Designing a minibinder against a Lactobacillus PAS domain-containing protein

Target sequence: MSGKGQAQRYSGQGQKHLRAQLGFTLHDIASNIPVALMIYSQEDGRILFVNQGTLQLLGYDNLWDFYDEVNTQAVHVVAPRDLQRVTDWLKKFKDNQQESDQLKYRVINRGGGEIKVLANFHLVENPHYGPIIYQTLMTI

Starting binder: NSNEVVSKEELDNAKILLDIFKSDPKTFQKMIDNGDDEDEEKIREQLKKEREFIEKLEKFIEEQEKLQ

Computed backbone of the complex, before any changes:
């Protein structure tokens, strides 16, 4: 059982289907988004889109390597020492039916370094994907 | 130009993104008013970048709506 007591970080390959982009392709305007953006399902935590800013923030060269590392789960970008706190916070955000809020926490990059971010969360009823979270991440 | 038509889904997502960025100044102003020191300067710089992007995004959406 590969649990937290082992040195593995979500060692699964990107077993879930990493194809579920929002239809938000790499158009010129999408490449100009001025902040790291990660979009995911509120119901199951599955990442639906990340922009180049997120890949650069987290130190990944491409989308596939990123998705393999985090096993498609948005919460896996969270540094281990903040994981419980962020998970609990997200549960309260959902249970309280909040539409937007902010949280400071640490993400973990590909090299194992921690980066402090101010995350801005927006719950949106997307006409194509249902309730999803648009999360921006600003390094602080 | 007239050859770059995005899908309806992409245009809808761009509009959602526009609404999100337009809401940020109010949200972040509350944080600034609460006196975060180093974060205030970074937040103000981020809002400037977002304002500039909002203008580009509005133009993009307008141009796409003409092409539909």
């Amino acid at each position: 059982m590969s649990g937290k007591g082992q040195a593995q970080r979500y060692s699964g390959q990107g077993q879930k289907h990493l194809r579920a982009q929002l239809g938000f392709t790499l158009h010129d305007i999408a490449s100009n988004i001025p902040v790291a953006l990660m979009i995911y399902s509120q119901e199951d935590g599955r990442i639906l889109f990340v922009n180049q800013g997120t890949l650069q923030l987290l130190g990944y060269d491409n989308l596939w390597d990123f998705y393999d590392e985090v096993n498609t789960q948005a919460v896996h970008v969270v540094a281990p020492r903040d994981l419980q706190r962020v998970t609990d916070w997200l549960k309260k955000f959902k249970d309280n039916q909040q539409e937007s809020d902010q949280l400071k926490y640490r993400v973990i990059n590909r090299g194992g370094g921690e980066i402090k971010v101010l995350a801005n969360f927006h719950l949106v009823e997307n006409p194509h994907y249902g309730p999803i979270i648009y999360q921006t991440l600003m390094t602080i | 130009n007239s050859n770059e038509v995005v899908s309806k889904e992409e245009l809808d997502n761009a509009k959602i993104l526009l609404d999100i960025f337009k809401s940020d100044p109010k949200t972040f102003q509350k944080m600034i008013d609460n006196g975060d020191d180093e974060d205030e300067e970074k937040i103000r710089e981020q809002l400037k970048k977002e304002r500039e992007f909002i203008e580009k995004l509005e133009k993009f959406i307008e141009e796409q709506e003409k092409l539909q």

All structures and outcomes here are model predictions, not experimental results.

1. Q: Is there any binding benefit from I16L/I20V/F53Q? A: None, it is a large predicted liability. On the binder's first helix, Leu16 loses the target's Tyr134 and Val20 loses the target's Val124. On the second helix, Gln53 keeps the target's Ile33 and Pro34 but gives up Ile29 and Asn32. Thinner nonpolar packing may be the cost, and the starting binder remains the parent sequence.

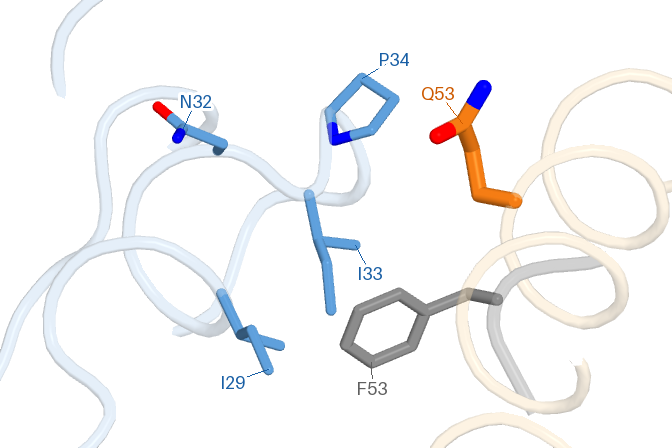
F53Q beside target Ile29, Asn32, Ile33 and Pro34, with the old side chain gray, the new one orange and target residues blue. Dashes in these pictures mark polar contacts in a single prediction; the text counts only contacts that most of the models share.

2. Q: Does E9W/L17V/I20Y/Q46V disrupt the binder's association with the target? A: Yes, predicted association is severely disrupted. No reliable binding arrangement emerges, so the cause is uncertain. Valine shortens binder position 17, which reaches the target's Ile33 and Tyr134 in the parent sequence, and at 46 it cannot replace glutamine's hydrogen bond to the backbone of target Pro34.

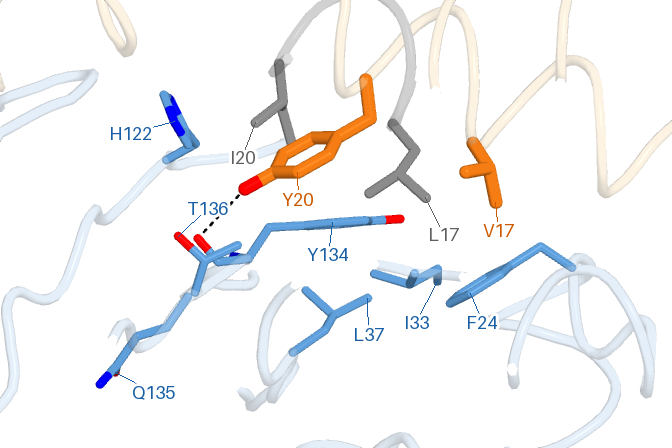
I20Y and L17V near target Ile33, His122 and Tyr134.

3. Q: Gain, loss or no change from E9D/I20E/M31H/F53V? A: A large predicted loss. The model cannot place this variant with confidence. One possible cause is the charge on binder Glu20, replacing an isoleucine that rests against the target's His122, Val124 and Tyr134; burying a carboxylate is usually costly.

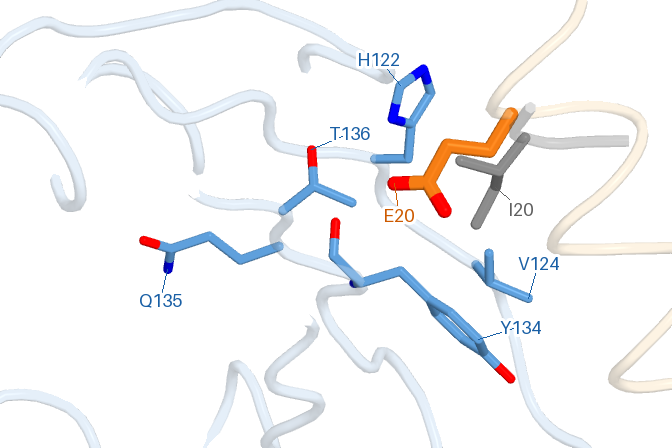
I20E among target His122, Val124 and Tyr134.

4. Q: Verdict on E9M/I16N/F21Y/D24S? A: Strongly detrimental to predicted binding. Binder Met9 loses the target's His128 and Tyr129, polar Asn16 only grazes target Tyr134, and Ser24 drops aspartate's hydrogen bonds to target Asn120 and His122. Binder Tyr21 retains its predecessor's contacts, so the visible damage lies at the other positions.

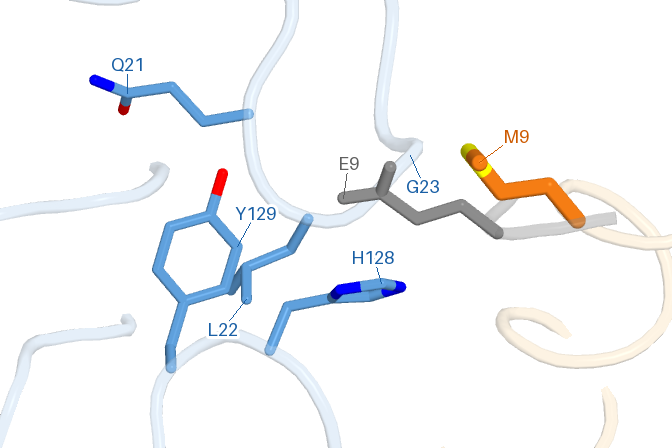
E9M near target Gly23, His128 and Tyr129.

5. Q: Does D12F/I20M/F21L/K56R bring any binding benefit? A: None, it is a major liability in the prediction. Binder Phe21 lies against the target's Ile33 and Val35, whereas the smaller leucine just brushes Val35, probably leaving that greasy patch underfilled. The binder also loses position 12's hydrogen bond to target His128 and position 20's contact with target Val124.

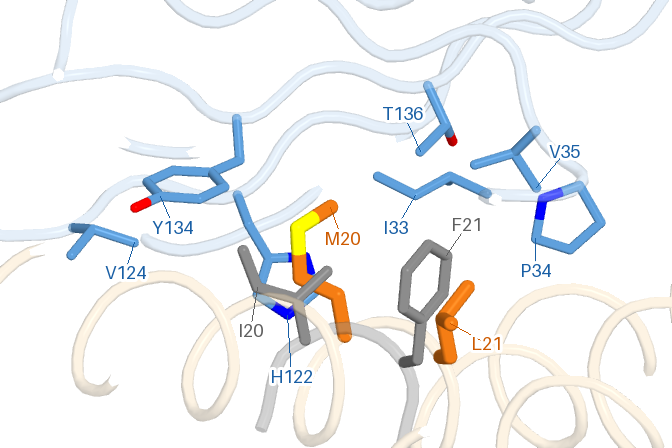
I20M and F21L near target Ile33, Val35, His122 and Tyr134.

6. Q: Does I16V/I20F/K42L disrupt association? A: Yes, predicted association is disrupted. Binder Phe20 newly reaches the target's Thr136, and Leu42 keeps target Ile140. However, neither Val16 nor Phe20 packs against target Val124, as both isoleucines do, and that loss may outweigh the added contact.

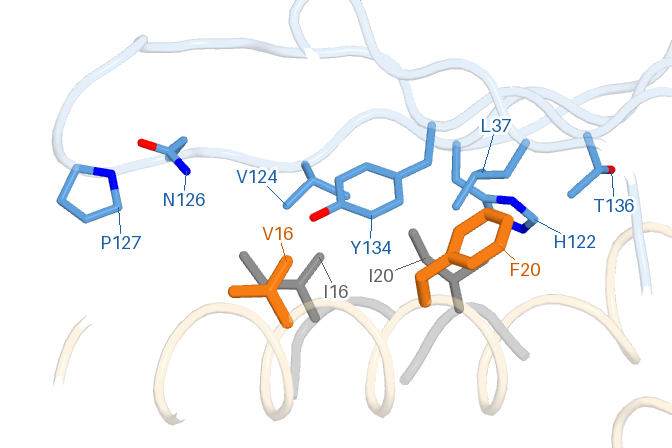
I20F and I16V beside target His122, Val124, Tyr134 and Thr136.

7. Q: Gain, loss or no change from A14L/D24N/D39N? A: A predicted gain, and this variant becomes the parent sequence. Where alanine hardly meets the target, binder Leu14 packs against target His27 and Ile29. Binder Asn24 gives up the hydrogen bonds to target Asn120 and His122, and Asn39 forfeits the salt bridge to target Lys104. New nonpolar packing may outweigh these losses, or shedding two charges may itself help; the effects cannot be separated.

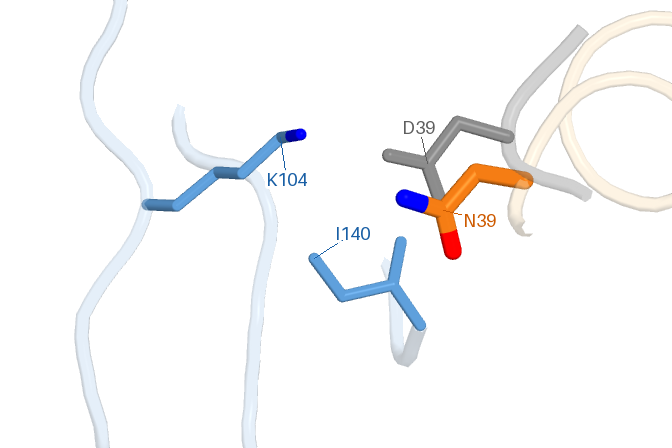
D39N beside target Lys104 and Ile140.

8. Q: Verdict on I16K/N24S/M31F/K42E? A: Highly detrimental to predicted binding, with no dependable pose to inspect. Binder Lys16 brings a charge to the site facing the target's Val124 and Tyr134. A rigid ring at binder position 31 may also fit poorly where flexible methionine meets target Gln102, Lys104 and Leu118.

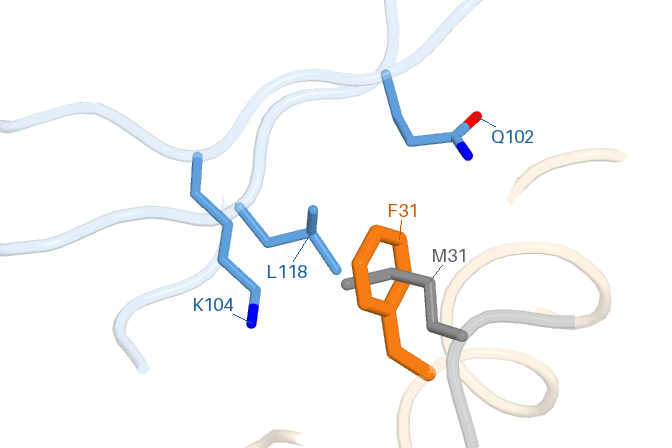
M31F near target Gln102, Lys104 and Leu118.

9. Q: Any binding benefit from E9N/F21V/F28S? A: None, the predicted liability is large. Of the target's Ile33, Val35 and Thr136, binder position 21 keeps only Ile33, while Ser28 loses target Leu118. The binder shifts, plausibly because two small side chains cannot fill the space left by two aromatic rings.

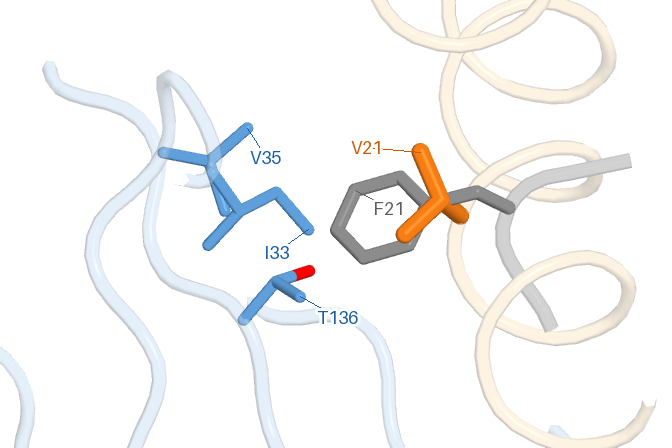
F21V beside target Ile33, Val35 and Thr136.

10. Q: Does E9D/E10D/L14F/F21E disrupt association? A: Yes, sharply, according to the model. Binder Asp10 gains hydrogen bonds to the target's His27 and Phe24 backbone, and Phe14 adds packing against target Phe24. Yet charged Glu21 merely skims the largely nonpolar patch that phenylalanine covers, a loss these additions apparently cannot repay.

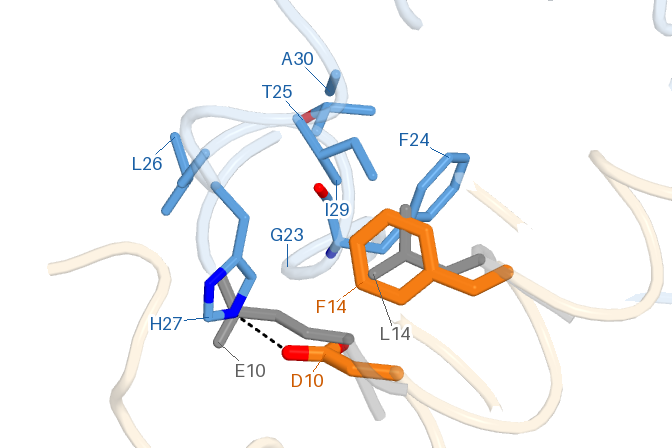
L14F and E10D near target Phe24, Thr25, His27 and Ile29.

11. Q: Gain, loss or no change from I20E/F21M/Q46K/L57M? A: A steep predicted loss. The variant's position on the target is unresolved, so no new contacts can be trusted. It again puts a charge at binder position 20, removes the ring at 21, and replaces the glutamine that bonds to the backbone of target Pro34. Any of these could contribute.

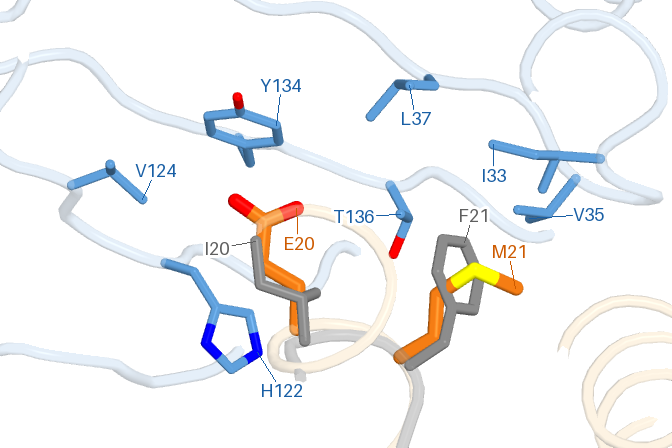
I20E and F21M laid onto the parent's pose, near target Ile33, Val35, His122 and Tyr134.

12. Q: Verdict on N13T/I20N/N39V/F53I? A: About neutral for predicted binding, so the parent sequence stays. Binder Asn20 loses the target's Tyr134, but Thr13 picks up that residue and target Leu26, perhaps compensating. Binder Val39 keeps target Ile140. Binder Ile53 holds the target's Ile33 and Pro34 and trades Ile29 and Asn32 for Val35, suggesting that a ring is not essential there.

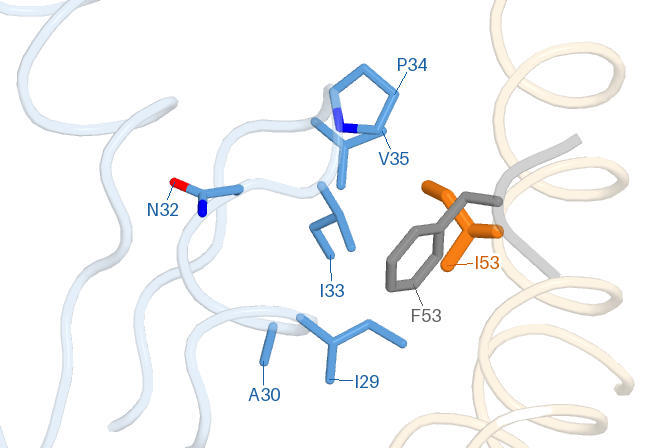
F53I near target Ile29, Asn32, Ile33, Pro34 and Val35.

13. Q: Is there any binding benefit from E9P/I16T/N39F/F53S? A: None, it is a serious predicted liability. Binder Thr16 and Phe39 keep their target partners, but small, polar Ser53 retains only target Ile33. Binder Gln46 also loses its hydrogen bond to the backbone of target Pro34, so the second helix may be less well seated.

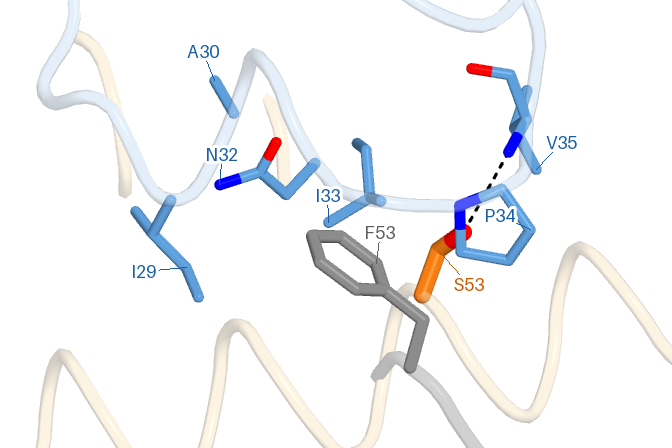
F53S near target Ile29, Asn32, Ile33 and Pro34.

14. Q: Does I20V/S23K/T27M/F28Y disrupt association? A: No, predicted association is promoted, and this variant becomes the parent sequence. Binder Val20 keeps the target's His122 and Tyr134. Longer side chains close gaps: binder Lys23 meets target His122, Met27 lies against target Asp101, Gln102 and Asn120, and Tyr28 reaches target Met138 as well as Leu118. Binder Asn24 gains hydrogen bonds to target Asn120 and Thr136. Fuller coverage of the target's strands probably helps, though no substitution can be credited alone.

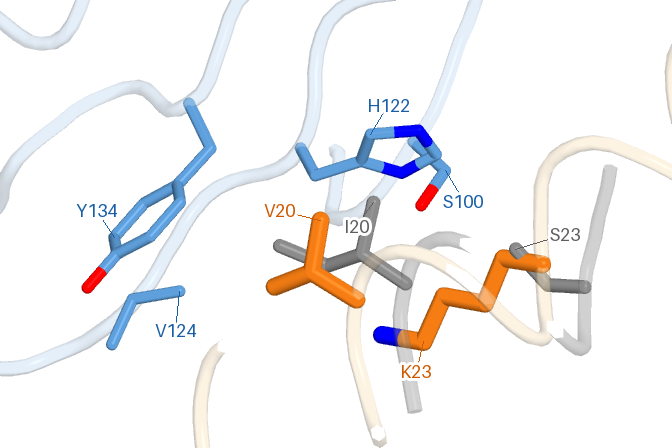
I20V and S23K near target His122, Val124 and Tyr134.

15. Q: Gain, loss or no change from V6I/N13Q/Q68H? A: Essentially no predicted change, and the parent sequence is kept. Binder Ile6 meets the target's His27 as valine does, and position 68 stays off the interface. Binder Gln13 exchanges a hydrogen bond to the backbone of target Thr25 for packing against target Phe24, apparently an even trade.

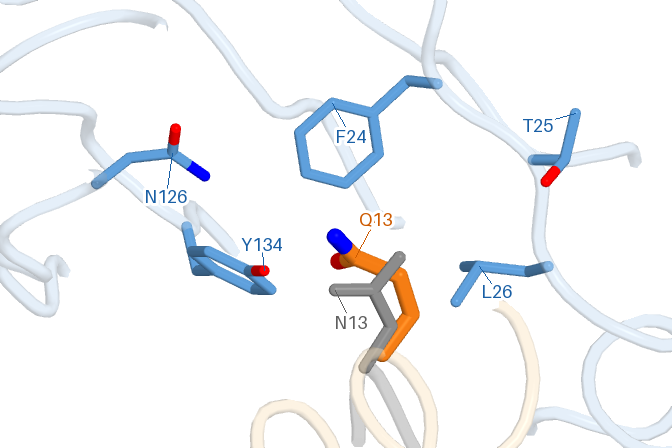
N13Q beside target Phe24 and Thr25.

16. Q: Verdict on F21P/K23Y/K49M? A: Severely detrimental to predicted binding. Binder Tyr23 and Met49 keep the target's His122 and Pro34, respectively, but Pro21 loses hold of target Ile33, Val35 and Thr136. Proline also lacks the backbone NH that a helix relies on, making it the likeliest cause.

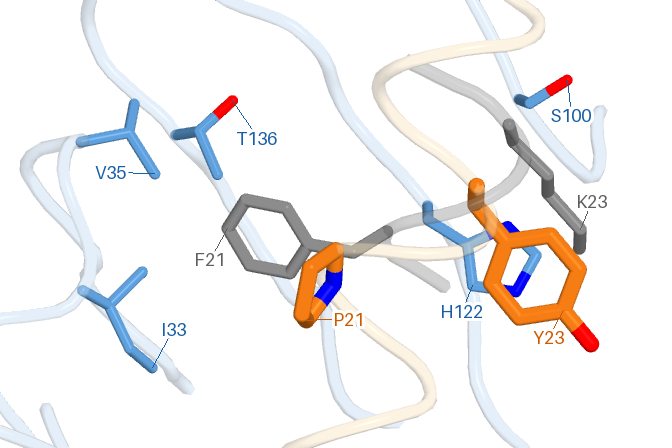
F21P and K23Y near target Ile33, Val35, His122 and Thr136.

The best design overall is variant 14, which carries A14L/I20V/S23K/D24N/T27M/F28Y/D39N. It has a confidently modelled interface and is predicted to bind far better than the starting binder.

Final binder: NSNEVVSKEELDNLKILLDVFKKNPKMYQKMIDNGDDENEEKIREQLKKEREFIEKLEKFIEEQEKLQ

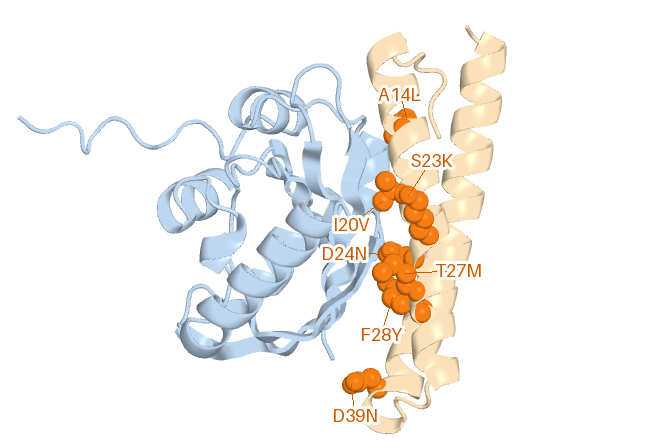
The final complex, with the target pale blue, the binder pale orange and side chains that differ from the start as orange spheres.

What does this target want? The predictions favor broad, mostly nonpolar packing along the binder's first helix. That means Leu14 against target His27 and Ile29, Ile16 against target Val124 and Tyr134, Leu17 against target Ile33 and Tyr134, and Phe21 across target Ile33, Val35 and Thr136. Every variant that replaces binder Ile16 or Phe21 fares worse, although always with other substitutions present. Binder position 20 suits a compact, uncharged residue such as valine or isoleucine.

Farther along, the predictions favor long or bulky side chains at binder positions 23, 27, 28 and 31 to cover the target's strands, with Asn24 bonding to target Asn120, His122 and Thr136. On the second helix, they favor keeping Gln46 for its backbone bond and a sizeable hydrophobic residue at 53 over target Ile33 and Pro34. The salt bridge from binder position 39 appears dispensable. They argue against charges at binder positions 16, 20 and 21, small or polar residues at 53, serine at 28, and proline at 21.